A binder at this site on the Bantamvirus tail terminator had to cope with mixed chemistry. A helix studded with small hydrophobic and hydroxyl side chains lay beside strands and loops carrying both aromatic and acidic residues. Covering the greasy parts meant also displacing water from polar groups, which then needed new partners.

The target sequence was: MSETTRARSDRRLEFLSSLLVTGVAAANYWAVDIDEVTVDHGEHGIVYLSVTLGPLEPCDFEPKAITLGDIEGALNLVKLGEIEFFNPGYRREPTAARMKLLDETDGWDSDYDAWDADCILQIAMFGEIAYG

The starting nanobody was: QVQLVETGGGLVQAGGSLRLSCAASGNISSIVIMGWFRQAPGKQRELVAAILNRGATQYADSVKGRFTISRDNTKGSVYLQMNSLKPEDTAVYYCAAVQAGGPSLRFAYWGRGTQVTVSS

Predicted structure:
């Protein structure tokens, strides 16, 4: 497994980066972006490999770098039914079925929104939805 | 739809400064990244600077320490302060934006560009 450092496909890498950044943009009510690791991805722009998030309110949580692997882990938790949503029906939720389709198609056959990405980011950060 | 309009280009002597502005209008609440690209004659278009909607910034190595990107969160405007300008900075500068929720971070919206010319 240590030799599985072969890069994700470009399509996979771009999708996970887009999901991460969409979540960070949606998370302005609970987090601040304090550092980023990126790579230049040819003529199509920048791929974000990680974003370090800190709290808006001092000491709410320790800053943590969220990687693309953490995003994959969060997607897996939702797909396995491991995540509890407190207000079903109040907003369209990132249900297991929806997240499976999103993950299997690298975002190409899905209509996820900023709320979905925020939820995935929180799960990556905390293992649960802690805000909103 | 998002519309981007650049201003602030012009002619300046080497060592001088210019400030570019980009006004965004339309559905700007979904924009996650704004940035500046440039294209010199005979060269490929290149990213100069980008800013996430929350203030995190990225710069091309060739402009680090000289250029500063910033954003007015209330107006959806983005700025590029260009100091210590060199003839090599001569190019058309384009404002560009990325919307949330796609399968990649693609700059889908582009301004018409503004010419920056640095004379020796």

All structures and binding outcomes here were computed, and none was measured. Residues are numbered sequentially along each chain, without an antibody numbering scheme. Every replacement was in the nanobody, and each design was compared with its parent, the best design up to that point.

The first design combined V32F in CDR1 with G101M in CDR3, and computed binding went down. In the parent, binder V32 rested on V21 and A25 of the target helix, while the G101 backbone hydrogen-bonded to target T22. The variant could not be placed reliably on the target. Both replacements added bulk near the helix, so either could have crowded it.

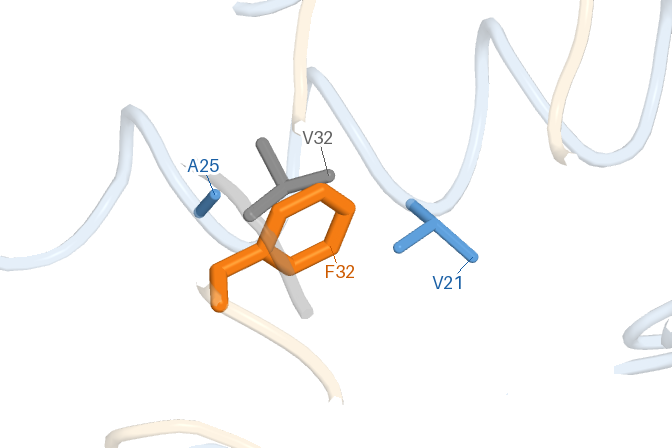
V32F beside target V21 and A25, with the old side chain in gray, the new one in orange and target residues in blue. In every panel, a dashed line is a polar contact in that particular model; a bond that most other predictions lack is treated as absent in the text.

G102N with L105K, both in CDR3, gave lower predicted affinity. The G102 backbone had hydrogen-bonded to target S18 and Y112, and L105 had lain against target S17, S18, V21 and Y48. No dependable binding geometry emerged. A side chain at 102 or a charge on that partly hydrophobic patch might have been responsible.

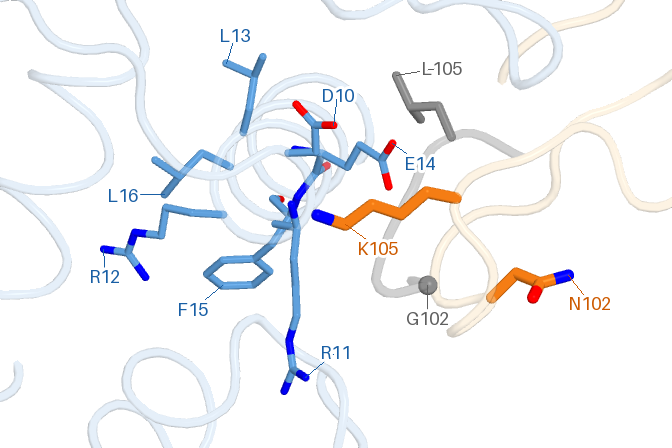
L105K and G102N overlaid on the parent's pose, with target residues D10 through L16.

With G102V alone, computed binding fell. The complex was too uncertain to show what became of the backbone bonds to target S18 and Y112. Glycine can approach a surface closely and adopt backbone angles that branched valine resists, and the loop may have needed that freedom.

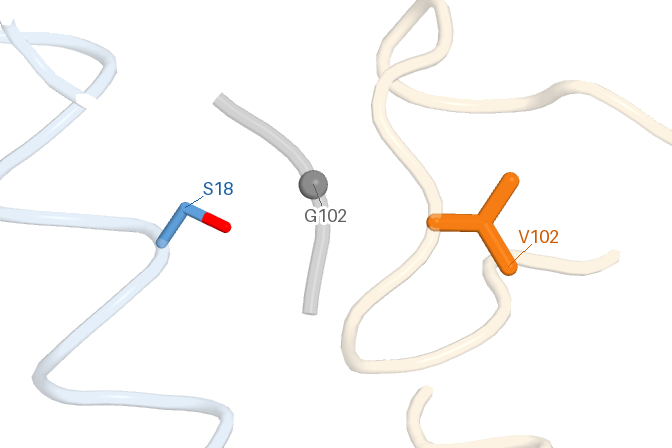
G102V overlaid on the parent's pose, near target S18.

Predicted affinity was lower for V32D paired with P103Y. Binder P103, in CDR3, had sat against target G107 and W108 and shared a backbone hydrogen bond with target F15. Aspartate at 32 would have brought a charge to target V21 and A25, a plausible penalty, but with no trustworthy model the two effects could not be separated.

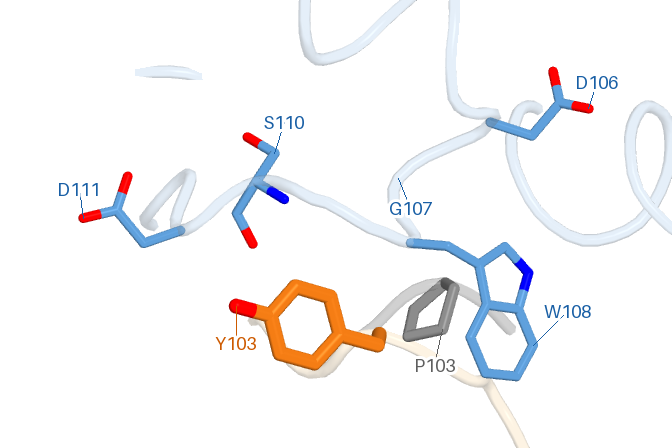
P103Y overlaid on the parent's pose, near target D106, G107 and W108.

P103Q by itself sent computed binding down. The variant found no well-defined position, leaving the fate of the contacts with target F15, G107 and W108 unknown. Proline's rigidity may have helped this parent, though the contacts offered no explanation.

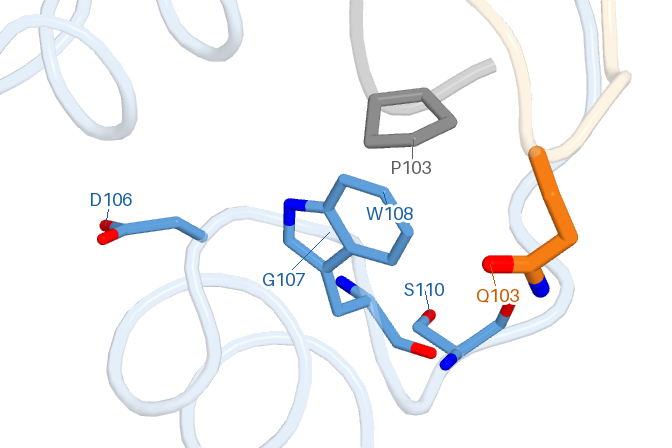
P103Q overlaid on the parent's pose, with target D106, G107, W108 and S110.

The single replacement G101Y lowered predicted affinity. Glycine had brought its backbone within hydrogen-bonding reach of target T22, and an aromatic ring was probably hard to fit so close to the helix. That remained an inference, since the docking was again uncertain.

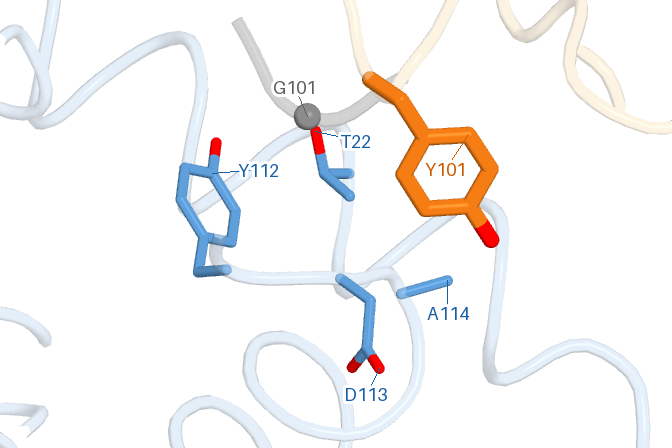
G101Y overlaid on the parent's pose, among target T22, Y112, D113 and A114.

G55S, in CDR2, raised computed binding sharply. The glycine had made no lasting contact, whereas the serine hydrogen-bonded to the backbone of D33 on a target strand. Binder N53 also gained packing and a hydrogen bond with D33, and L52 reached target V24, although R54 left target N28. A small hydroxyl suits an exposed strand backbone, and it seemed to settle the surrounding loop. This design became the parent.

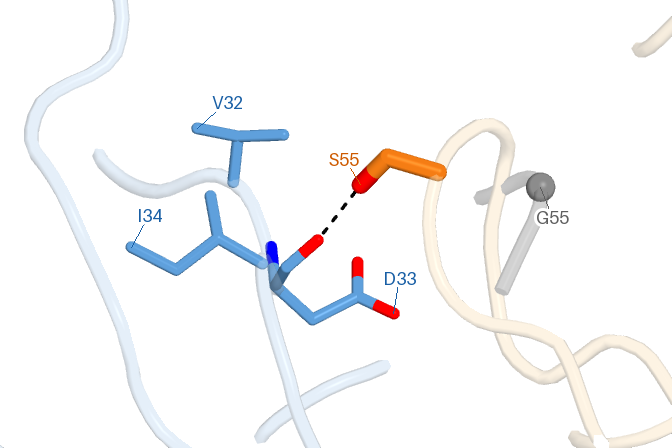
G55S alongside target V32, D33 and I34.

V32A together with L105G left predicted affinity essentially unchanged. Binder A32 kept target V21 but lost A25, and G105 only grazed target H44 through V47. The nanobody shifted: N53 traded target D33 for N28, while L52 picked up target V51 and R54 met target V32. These new contacts may have offset the lost packing. The parent was retained.

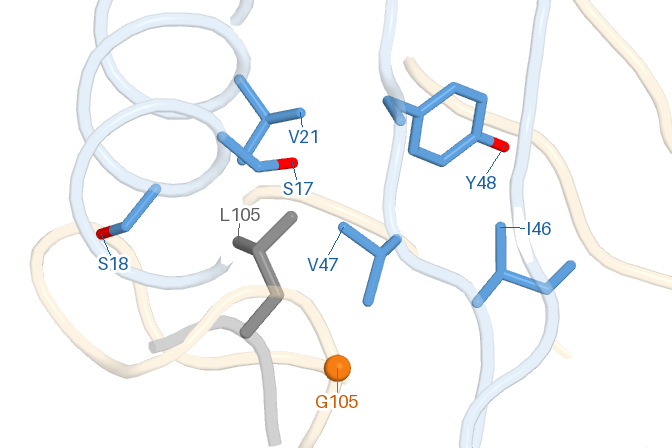
L105G with target S17, S18, V21, I46 and Y48.

Computed binding went down with V32Y. The tyrosine touched target A25 but no longer V21. Binder N53 lost target D33 and F107 lost its backbone bond to target H44, despite new packing by A100 on target T22 and P103 on target G107. Since alanine had been tolerated in the preceding pair, the ring was probably too large to let the binder seat as before.

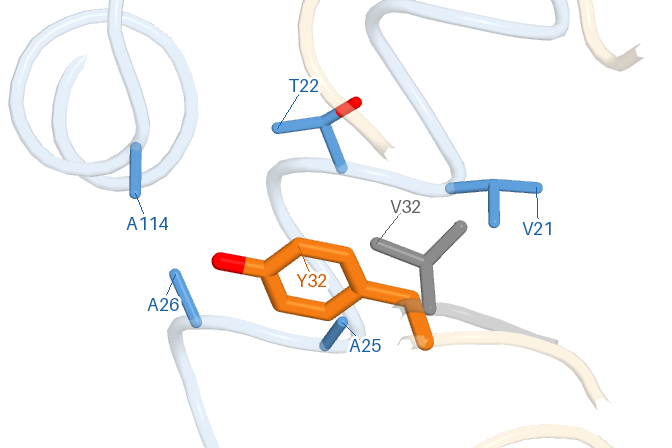
V32Y next to target V21, T22, A25 and A26.

For R54Y plus Q58H, both in CDR2, predicted affinity was much higher. R54 had no stable partner in this parent, but Y54 lay across target N28, V32 and D33 and bonded to D33 through its backbone. Q58 had hydrogen-bonded to target T38 and touched I46; H58 instead bonded to the target V37 backbone and packed against V39. Binder L52 added target D33 and V51, while N53 now reached D33 through its backbone and T57 lost a bond to target E36. The flat rings plausibly covered this surface better than flexible chains, though neither could be credited alone. Both were carried forward.

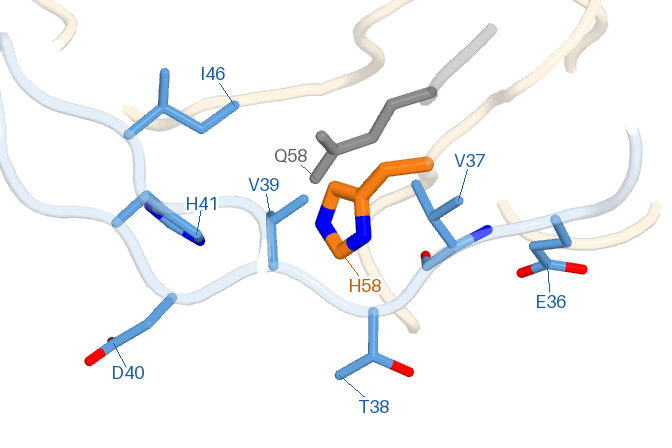
Q58H with target E36 through H41, and I46.

G101N and G102N together drove computed binding far down. N101 kept the backbone bond to target T22 and touched Y112 and D113, but lost the bond to S18; N102 kept S18 but lost Y112. In CDR2, L52 and N53 let go of target D33 and Y54 left N28, though S55 gained a bond to D33. Side chains in this tight turn apparently disturbed the wider interface.

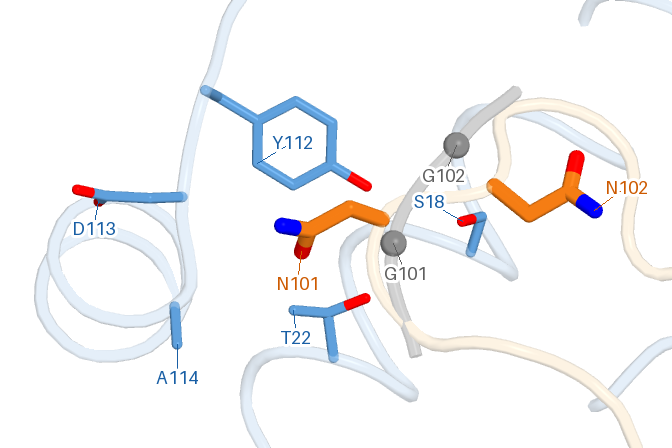
G101N and G102N near target S18, T22, Y112 and D113.

On the current parent, G102V made predicted affinity much lower. The valine preserved the backbone bonds to target S18 and Y112, yet binder L52, N53 and S55 each lost a contact with target D33. The damage thus appeared away from the replacement, suggesting that valine made it harder for CDR2 and CDR3 to seat at once.

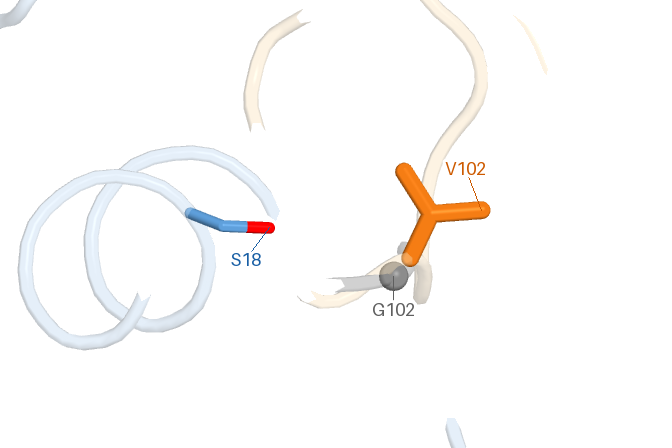
G102V beside target S18.

Computed binding went up when N53L in CDR2 was combined with P103R. L53 gave up the backbone bond to target D33 and only brushed its surroundings, while binder A56 gained packing on target I34. R103 kept proline's contacts with target F15, G107 and W108, so proline was not essential here. Arginine's charge might suit this acidic target, but no salt bridge from it appeared, and the contacts did not clearly explain the gain. The pair entered the parent.

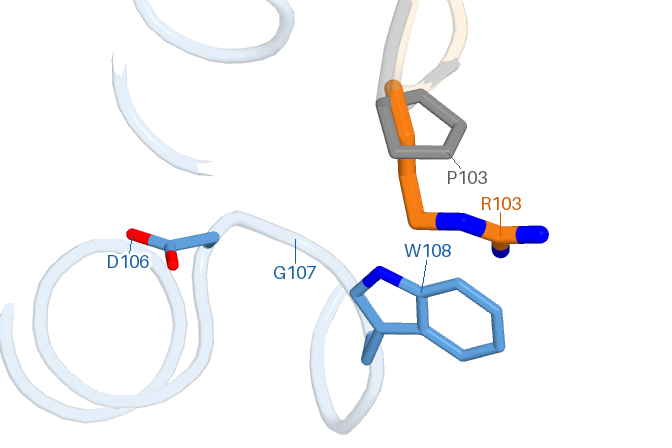
P103R with target D106, G107 and W108.

S55N with F107E, the latter in CDR3, brought a steep drop in predicted affinity. Of serine's backbone and side-chain bonds to target D33, asparagine kept only a bond from its own backbone. F107 had packed on target I46 and paired with the H44 backbone, whereas glutamate held nothing steadily. Framework F37 moved onto I46, but binder V32, T57 and G101 lost target A25, D35 and T22, respectively. Either the longer residue at the strand or the charge near I46 could have been costly.

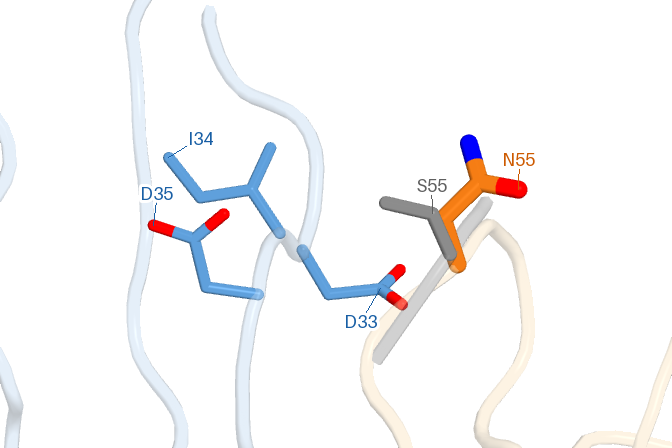
S55N alongside target D33, I34 and D35.

I33V in CDR1 and S104K in CDR3 made no real difference to computed binding. The shorter binder V33 kept target Y48 but lost V21, and K104 packed on target E14 as serine had, without forming a salt bridge. Binder F107 added packing on target H44 and G45. The small changes seemed to balance, and the parent stayed.

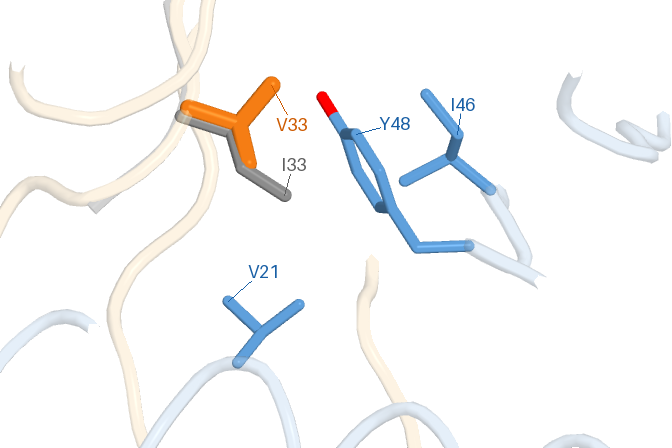
I33V near target V21, I46 and Y48.

With I33S, predicted affinity was lower. Serine touched and hydrogen-bonded to target Y48 but left V21. Binder L52 also lost V21, framework K64 lost its salt bridge to target E36, and G101 lost its bond to target S18. New contacts from binder L53 and A56 did not make up for this. Given that valine had been tolerated, the position probably needed some hydrophobic bulk more than a hydrogen bond.

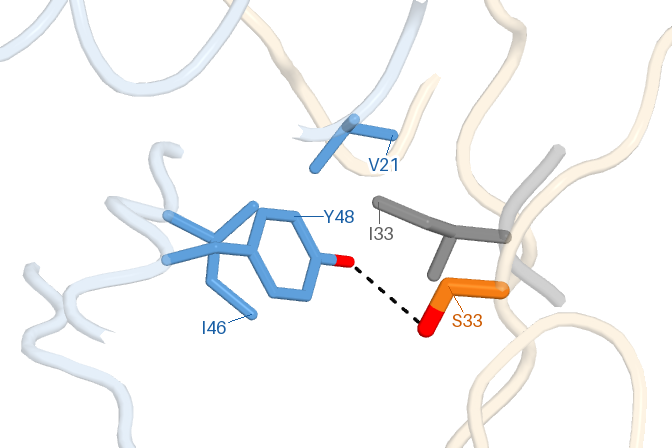
I33S with target V21, I46 and Y48.

The best design overall carried N53L, R54Y, G55S, Q58H and P103R. Its interface was confidently modelled, and its predicted affinity was much higher than that of the starting nanobody.

Its sequence was: QVQLVETGGGLVQAGGSLRLSCAASGNISSIVIMGWFRQAPGKQRELVAAILLYSATHYADSVKGRFTISRDNTKGSVYLQMNSLKPEDTAVYYCAAVQAGGRSLRFAYWGRGTQVTVSS

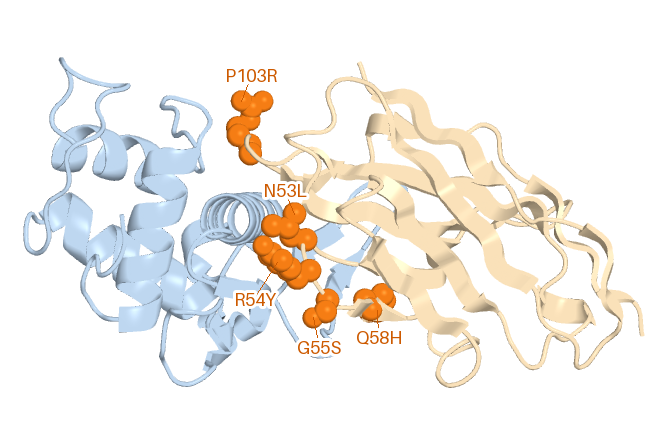
The final complex, with the target in pale blue, the binder in pale orange and side chains that differ from the start as orange spheres.

The predictions favored a binder that gripped the target's strand and helix together. Along target D33 through V37, CDR2 supplied a ladder of backbone hydrogen bonds, with a small hydroxyl at binder 55 giving the clearest single gain. Rings at binder 54 and 58, favored as a pair, covered target N28, V32 and V39. Against target S18, T22 and Y112, the preference was for glycine at binder 101 and 102.

Around target V21, Y48 and I46, the favored side chains were hydrophobic: a small one at binder 32, an aliphatic one at 33, leucine at 52 and probably phenylalanine at 107. Binder 105 could be trimmed alongside 32, at the price of a shifted pose, and 103 accepted proline or, together with L53, arginine. The predictions argued against any side chain at 101 or 102, an aromatic ring at 32 and serine at 33. Less firmly, because those replacements came in pairs, they also disfavored charges facing the hydrophobic patch and a longer side chain at 55.